Designing a minibinder against Regulatory protein GntR HTH

The target is Regulatory protein GntR HTH, from Chloroflexota.

Target sequence: MSITRQPLVEQVIEHLRQQVQAQVYPVGSRLPPEPQLMAQLGVGRSTVREAIRALAHEGLLEVRQGDGTYVRAAVTTEPLAARLRQAKVQEVHEVRRALELEVVALAAERRSADDLTMIRHWLAVRTTALANGDTTAALNADIELHCAIAGATQNAMLRDLYRIFAVTLRDALGVLWDVTAPARDDHSHADLVAAIEAGDAETAIAVTRQILARHEATIYRYGAEEAHRQEAER

Starting binder sequence: MSRFSERIRERMRALVRRQREAIARGEPDASERELRALQAAERVLRESGSRTLAVYVNLYVVDYAAENFPGNADVTDELYEIVREV

Predicted starting complex, target first:
Amino acid sequence: MSITRQPLVEQVIEHLRQQVQAQVYPVGSRLPPEPQLMAQLGVGRSTVREAIRALAHEGLLEVRQGDGTYVRAAVTTEPLAARLRQAKVQEVHEVRRALELEVVALAAERRSADDLTMIRHWLAVRTTALANGDTTAALNADIELHCAIAGATQNAMLRDLYRIFAVTLRDALGVLWDVTAPARDDHSHADLVAAIEAGDAETAIAVTRQILARHEATIYRYGAEEAHRQEAER
Amino acid sequence: MSRFSERIRERMRALVRRQREAIARGEPDASERELRALQAAERVLRESGSRTLAVYVNLYVVDYAAENFPGNADVTDELYEIVREV
Repeated sequence: MSITRQPLVEQVIEHLRQQVQAQVYPVGSRLPPEPQLMAQLGVGRSTVREAIRALAHEGLLEVRQGDGTYVRAAVTTEPLAARLRQAKVQEVHEVRRALELEVVALAAERRSADDLTMIRHWLAVRTTALANGDTTAALNADIELHCAIAGATQNAMLRDLYRIFAVTLRDALGVLWDVTAPARDDHSHADLVAAIEAGDAETAIAVTRQILARHEATIYRYGAEEAHRQEAER
Repeated sequence: MSRFSERIRERMRALVRRQREAIARGEPDASERELRALQAAERVLRESGSRTLAVYVNLYVVDYAAENFPGNADVTDELYEIVREV
């Protein structure tokens, strides 16, 4: 017997968040009164009030005492790492691909000599760690290599965004490094660094696509099946 | 602290056990490398605090297994089915 349940309050929170984000309730508009929400959602007053309170703390809603509840913003201020942990798998991969392709393109166009020194350093540390079977050091060097490449974009906002994303995702993949280390010691990362050194954005993009595509087929299959399953369950 | 149902966790443990037993019987397509991959997938389901990241990582394992152990597709297919139900 398996017992898996999601608290009713959390389900209402997610439903209302989606309605606000989709502009069903536009920014500045007033939500329906609590009795109407209770009827529409099939839940009690305490559930509605707790959900509204949670969304007000997230900055999406504003409760005006004696007047009603208003939509304050269409997006949450929730930290990016927490959003990444809650997103759909296909959404995470699409953002990963978008960020990594842009990072390598801009790095190839904008890198300085100091950037290349740092990039070459971490490539060498990664290569040596893989050859020595030191997978903890190899994972750390892989993270630092990709972050050094992001630094070579000369776009501090992109570097900072990428670092949050990459550290979170690559750390989660870290459990696999003992298992997959022989496959990770191909030449594709050396080819990427060579393209960046050469200032060849098209080759840097192409190599990065190959790295990403190697293990993404089941992510796309899973995403398509998840969407189909959710439609059937409506 | 596991976020996944006991049924899913037991199904994953059974898959690891199935691979271990196949190796012990000397089955030609059953390898220690794949056993380690399945053990990593089981550990992710047991230890992860994020469904999204656990699924992302274990789909990576499915792709890895399909590419490196094509003669053991029944195990790879079962891993995918477990992950799909997460």

All structures and binding outcomes here are computational predictions, and none has been measured.

1. With the starting binder as the template, what do A40R in helix 2 and V55G in helix 3 do? Result: The design is predicted to bind far worse. In the template, A40 grazes target V175, L176 and V179, while V55 rests against target V89 and Y222. The variant cannot be placed reliably. Arginine may fit poorly beside a nonpolar patch, and glycine removes a packing side chain.

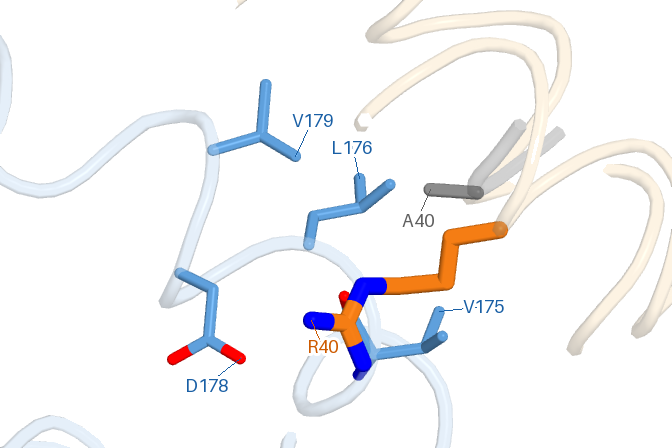
A40R overlaid on the template's pose near target V175, L176 and V179, with the old side chain gray, the new one orange and target residues blue. In every panel, a dashed line is a polar contact in that particular model; some don't hold up in repeat predictions, and the text doesn't count them.

2. What about two aromatic substitutions, S50W in the loop before helix 3 and V55F? Result: They are predicted to impair binding severely. The template's S50 lies against target R85 and hydrogen-bonds to its backbone, and V55 meets target V89 and Y222. No dependable complex emerges, perhaps because one or both rings need more room than these sites offer.

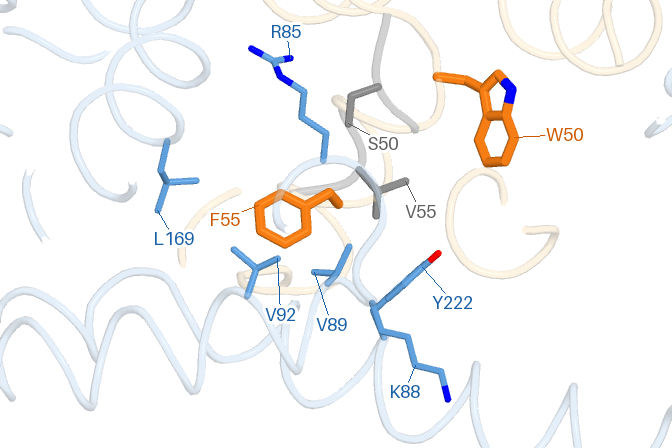
S50W and V55F overlaid on the template's pose near target R85, V89 and Y222.

3. How does V83R in helix 4 fare? Result: Predicted binding is far worse. The original valine only brushes target Y222, and the variant's position on the target is uncertain, so the contacts do not explain a loss this large.

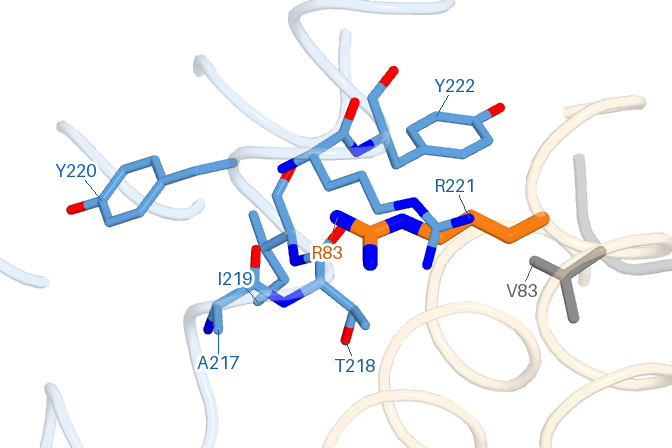
V83R overlaid on the template's pose near target T218, R221 and Y222.

4. What happens when A37L in helix 2 accompanies V61A in helix 3? Result: This design is predicted to bind far better and becomes the template. A37 hardly reached target V179, whereas leucine packs against it, and A61 keeps valine's contact with target L176. Binder Y64 gains contact with target H215, while binder T52 and L53 stop packing against target A87 and A172, respectively. The new distribution of nonpolar bulk may fit better, though neither substitution can be credited alone.

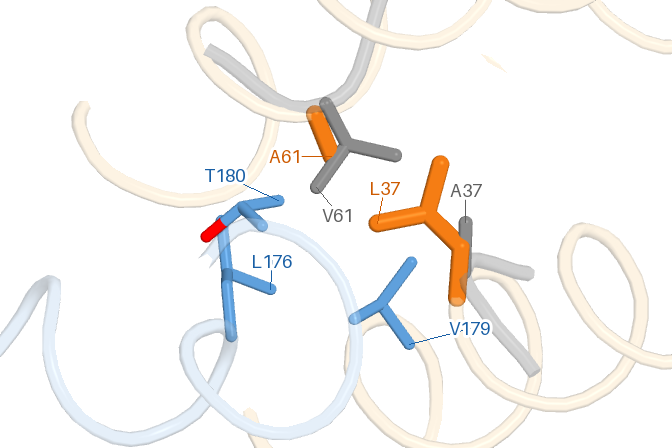
A37L and V61A with target L176, V179 and T180.

5. How do the loop substitutions S48F and G49D compare with this template? Result: The pair is predicted to improve binding, and both are carried forward. S48 had no lasting target contact, but F48 lies against target A172, plausibly covering nonpolar surface. Position 49 has no steady partner before or after. Some contacts lapse, including that of binder Y56 with target V92, and each substitution's share of the gain is unknown.

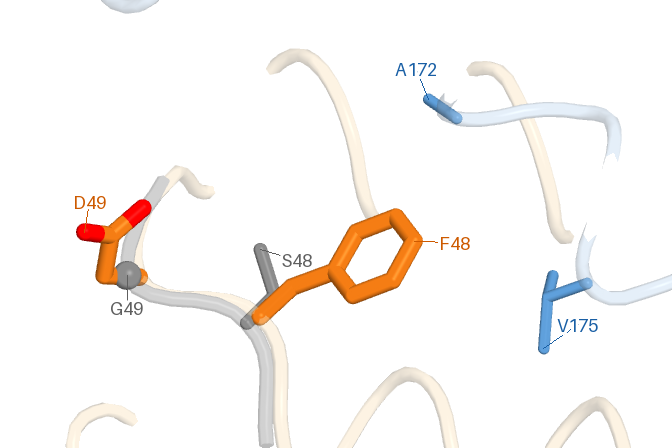
S48F and G49D with target A172 and V175.

6. What follows from A40S together with D63A in helix 3? Result: The design is predicted to bind much worse. In the template, A40 lightly touches target V175 and L176, while D63 sits against target H215 and T218 and hydrogen-bonds to the latter. The variant has no trustworthy placement. Alanine cannot make that side-chain bond, a plausible cost, but the polar serine may also contribute.

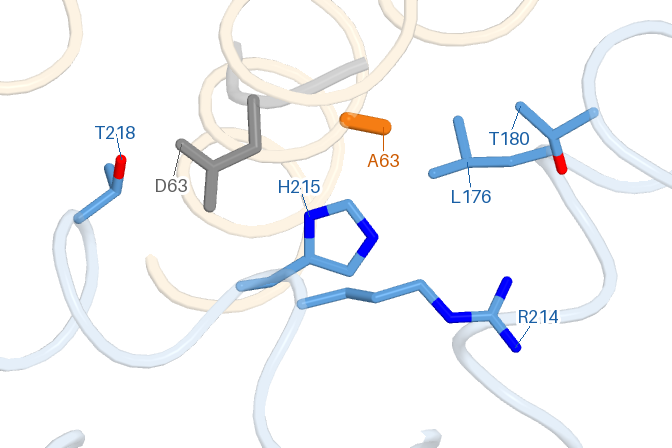
D63A overlaid on the template's pose near target R214, H215 and T218.

7. Does R51K, at the start of helix 3, make a difference? Result: Predicted binding is essentially unchanged, and the template keeps R51. Arginine hydrogen-bonds to target Y222 and forms a salt bridge with target E226, but also sits near the target's positive R229. Lysine holds no steady contact. Losing attraction and repulsion together may balance out, or these contacts may simply matter little.

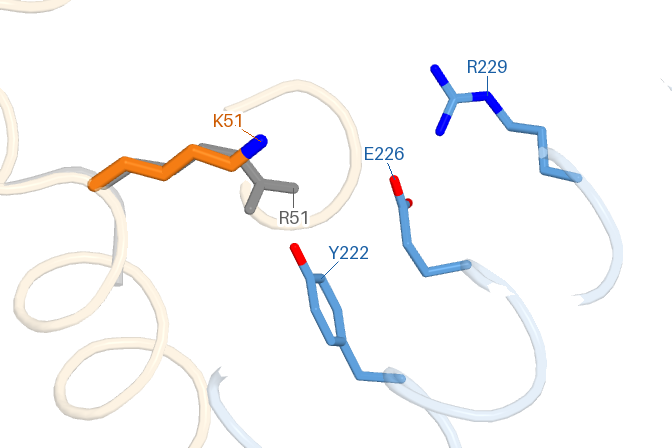
R51K with target Y222, E226 and R229.

8. What is the effect of L37D and F48D? Result: They are predicted to impair binding greatly. The template's L37 covers target V179 and its F48 covers target A172, while the variant finds no convincing bound arrangement. Aspartate is short, charged and costly to remove from water, so it probably suits one or both nonpolar sites poorly.

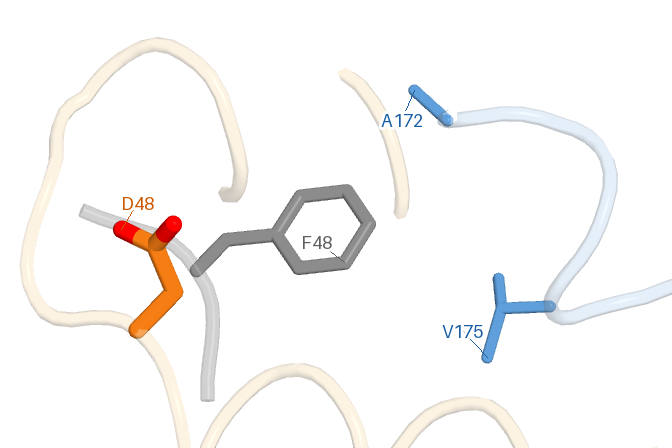
F48D overlaid on the template's pose near target A172 and V175.

9. How does the interface respond to L59W in helix 3? Result: This variant is predicted to bind far worse. Leucine nestles among target T218, I219 and Y222, and with tryptophan the complex cannot be modelled reliably. The space seems to accept leucine but not a large, rigid ring system.

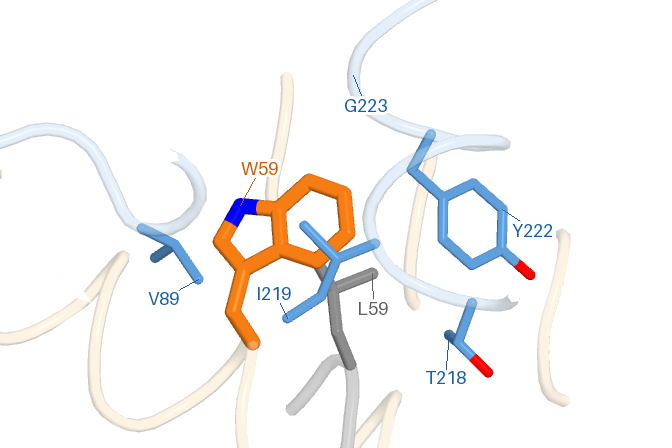
L59W with target V89, T218, I219 and Y222.

10. What does V57F do on the same helix? Result: A large drop in binding is predicted. Valine touches target A172, L173 and L176, and phenylalanine keeps these partners while adding target L169. However, binder Y56 loses target L169 and binder Y60 loses target L173. The ring appears to gain contact at its neighbours' expense.

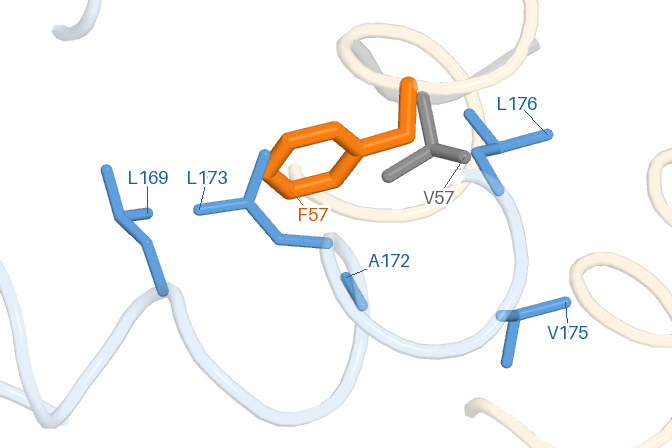
V57F with target L169, A172, L173 and L176.

11. What if F48I is paired with R51K? Result: The pair is predicted to bind far worse. The template's F48 meets target A172 and its R51 engages target Y222 and E226, but the variant's contacts cannot be assigned with confidence. Since R51K alone changes little, suspicion falls on F48I or the combination. Branched isoleucine may not cover the surface that a flat ring reaches.

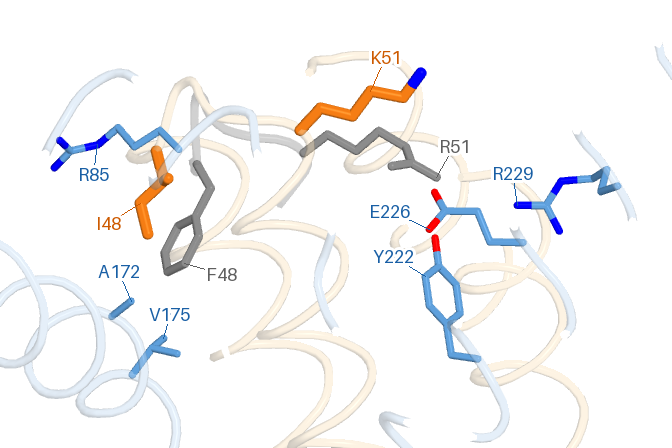
F48I and R51K overlaid on the template's pose near target A172, V175, Y222 and E226.

12. How do T52S and Y60E in helix 3 fare? Result: They are predicted to impair binding. T52 hydrogen-bonds to the backbone of target R85 and A87 and leans on R85, whereas serine keeps only the bond to A87. E60 retains tyrosine's partners, target L173 and H215, and also touches target L176. Either a looser hold on the backbone or a charge beside the leucines could account for the loss.

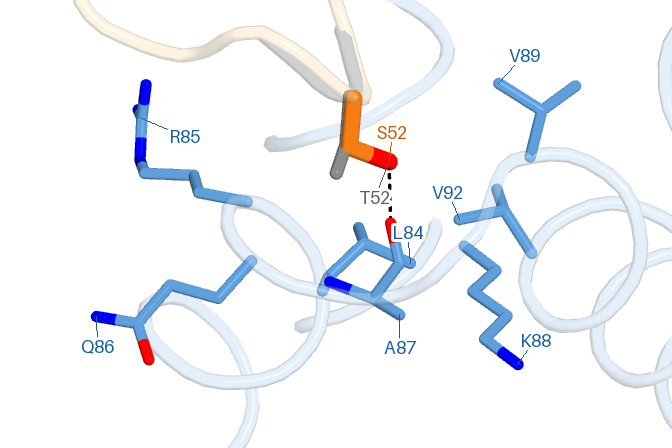
T52S with target R85, A87 and V89.

13. What does V55G do on its own? Result: The design is predicted to bind worse. Valine's packing against target V89 and Y222 shrinks to a faint touch on V89, and binder R51 loses its hydrogen bond to target Y222. Glycine probably leaves a gap and may loosen the helix. The larger loss in design 1 suggests that A40R adds a penalty, although the templates differ.

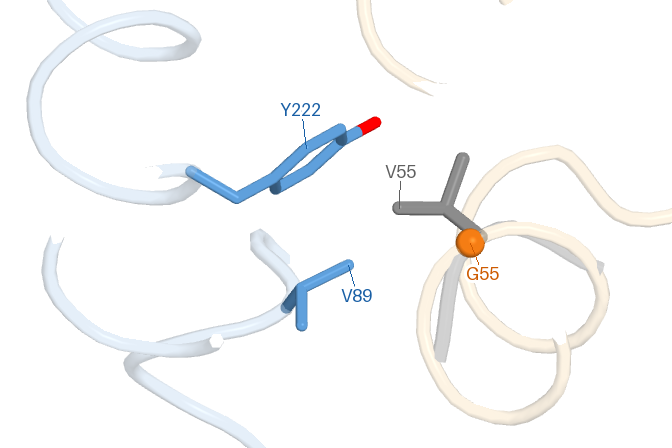
V55G with target V89 and Y222.

14. What comes of combining V57A with Y80R in helix 4? Result: Binding is predicted to be far worse. A57 still meets target A172 and L173 but falls short of target L176. Y80 lay along target T218, R221 and E225, hydrogen-bonding to E225, while arginine finds no stable partner. Both substitutions remove packing, so either may be responsible.

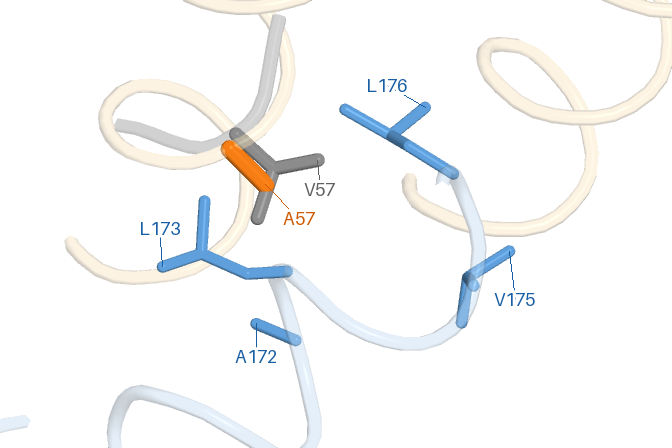
V57A with target A172, L173 and L176.

15. What is the effect of E34L in helix 2? Result: It is predicted to improve binding and joins the template. Neither glutamate nor leucine contacts the target consistently here. Elsewhere, binder A40 now packs against target L176, binder Y60 meets target T180, and binder D63 hydrogen-bonds to the backbone of target A217. The benefit seems indirect, perhaps through leucine steadying or shifting the binder's helices.

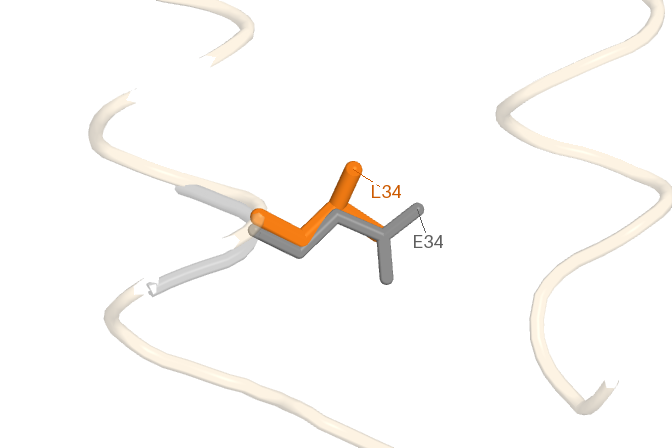
E34L, with no target residue close enough to be drawn.

16. How do L53V and Y56G in helix 3 compare with the updated template? Result: They are predicted to impair binding sharply. L53 only skimmed target T168, L169 and A172, and valine settles against L169. Y56 packed among target V89, H93, L169, L173 and I219 and hydrogen-bonded to target H93 and R96, whereas glycine scarcely reaches V89. Losing tyrosine's ring and hydroxyl is the likelier cause, though it is not tested alone.

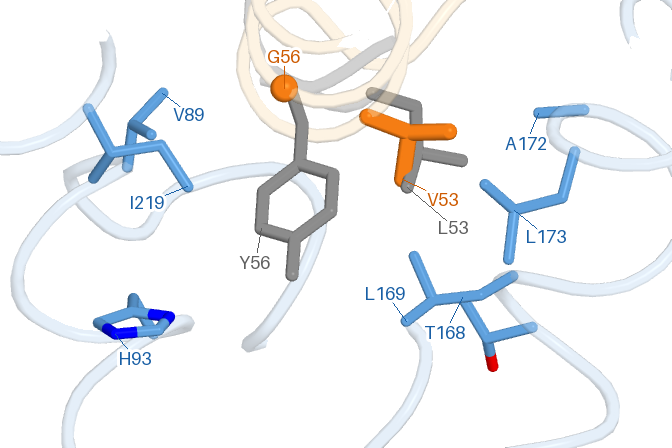
L53V and Y56G with target V89, H93, L169, L173 and I219.

17. What do R36E and R43Y in helix 2 bring? Result: The design is predicted to bind worse. R36 grazed target D178 and V179, and E36 packs against V179. Y43 keeps arginine's contact with target V175 but loses the hydrogen bond to its backbone. That loss, or a negative charge near target D178, may contribute. Binder A40, Y60 and V62 also lose packing.

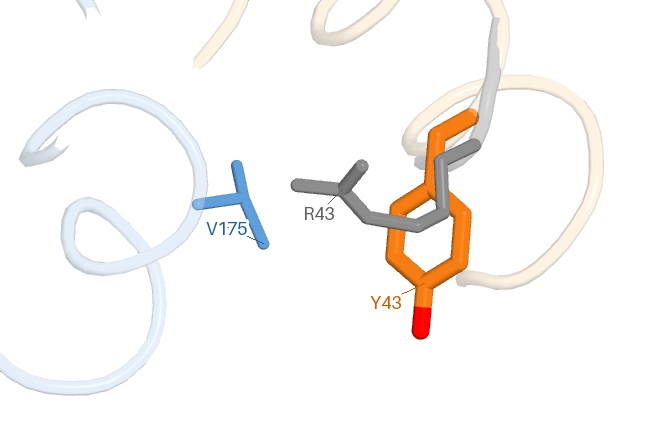
R43Y with target V175.

The best overall is design 15, which carries E34L, A37L, S48F, G49D and V61A and is predicted to bind far better than the starting binder, with a confidently modelled interface.

Final binder sequence: MSRFSERIRERMRALVRRQREAIARGEPDASERLLRLLQAAERVLREFDSRTLAVYVNLYAVDYAAENFPGNADVTDELYEIVREV

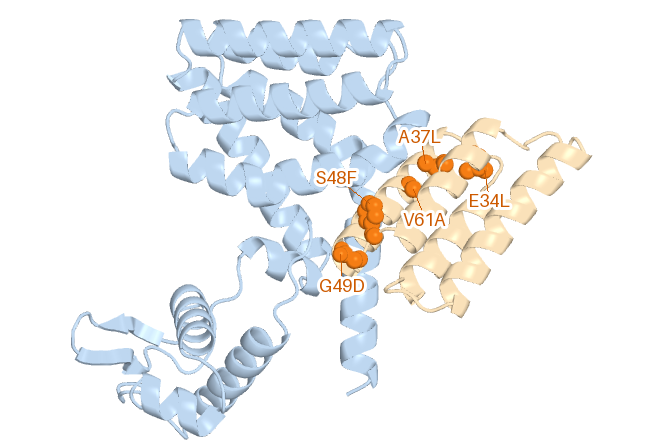
The whole final complex, with the target pale blue, the binder pale orange and the side chains that differ from the start as orange spheres.

The predictions favor a binder whose helix 3 fits closely against a largely nonpolar target surface. At its centre, binder Y56 combines aromatic packing with hydrogen bonds to target H93 and R96. Around it, medium-sized aliphatic side chains are preferred: V55 against target V89 and Y222, V57 against target A172, L173 and L176, and L59 among target T218, I219 and Y222. The best design also keeps the binder's hydrogen-bonding T52 and D63 and aromatic Y60 and Y80, although the evidence for these, as for Y56, comes from paired substitutions.

Around that core, the predictions favor L37 against target V179 together with a small A61, and F48 against target A172 together with D49. Leucine is also preferred at binder position 34, outside the direct interface, while position 51 accepts arginine or lysine when changed alone. They argue against large rings at binder positions 57 and 59, glycine at 55 and arginine at 83. Less certainly, they discourage isoleucine at 48, glycine at 56, and charged side chains at 37, 40, 48 and 60, where the binder faces nonpolar target residues.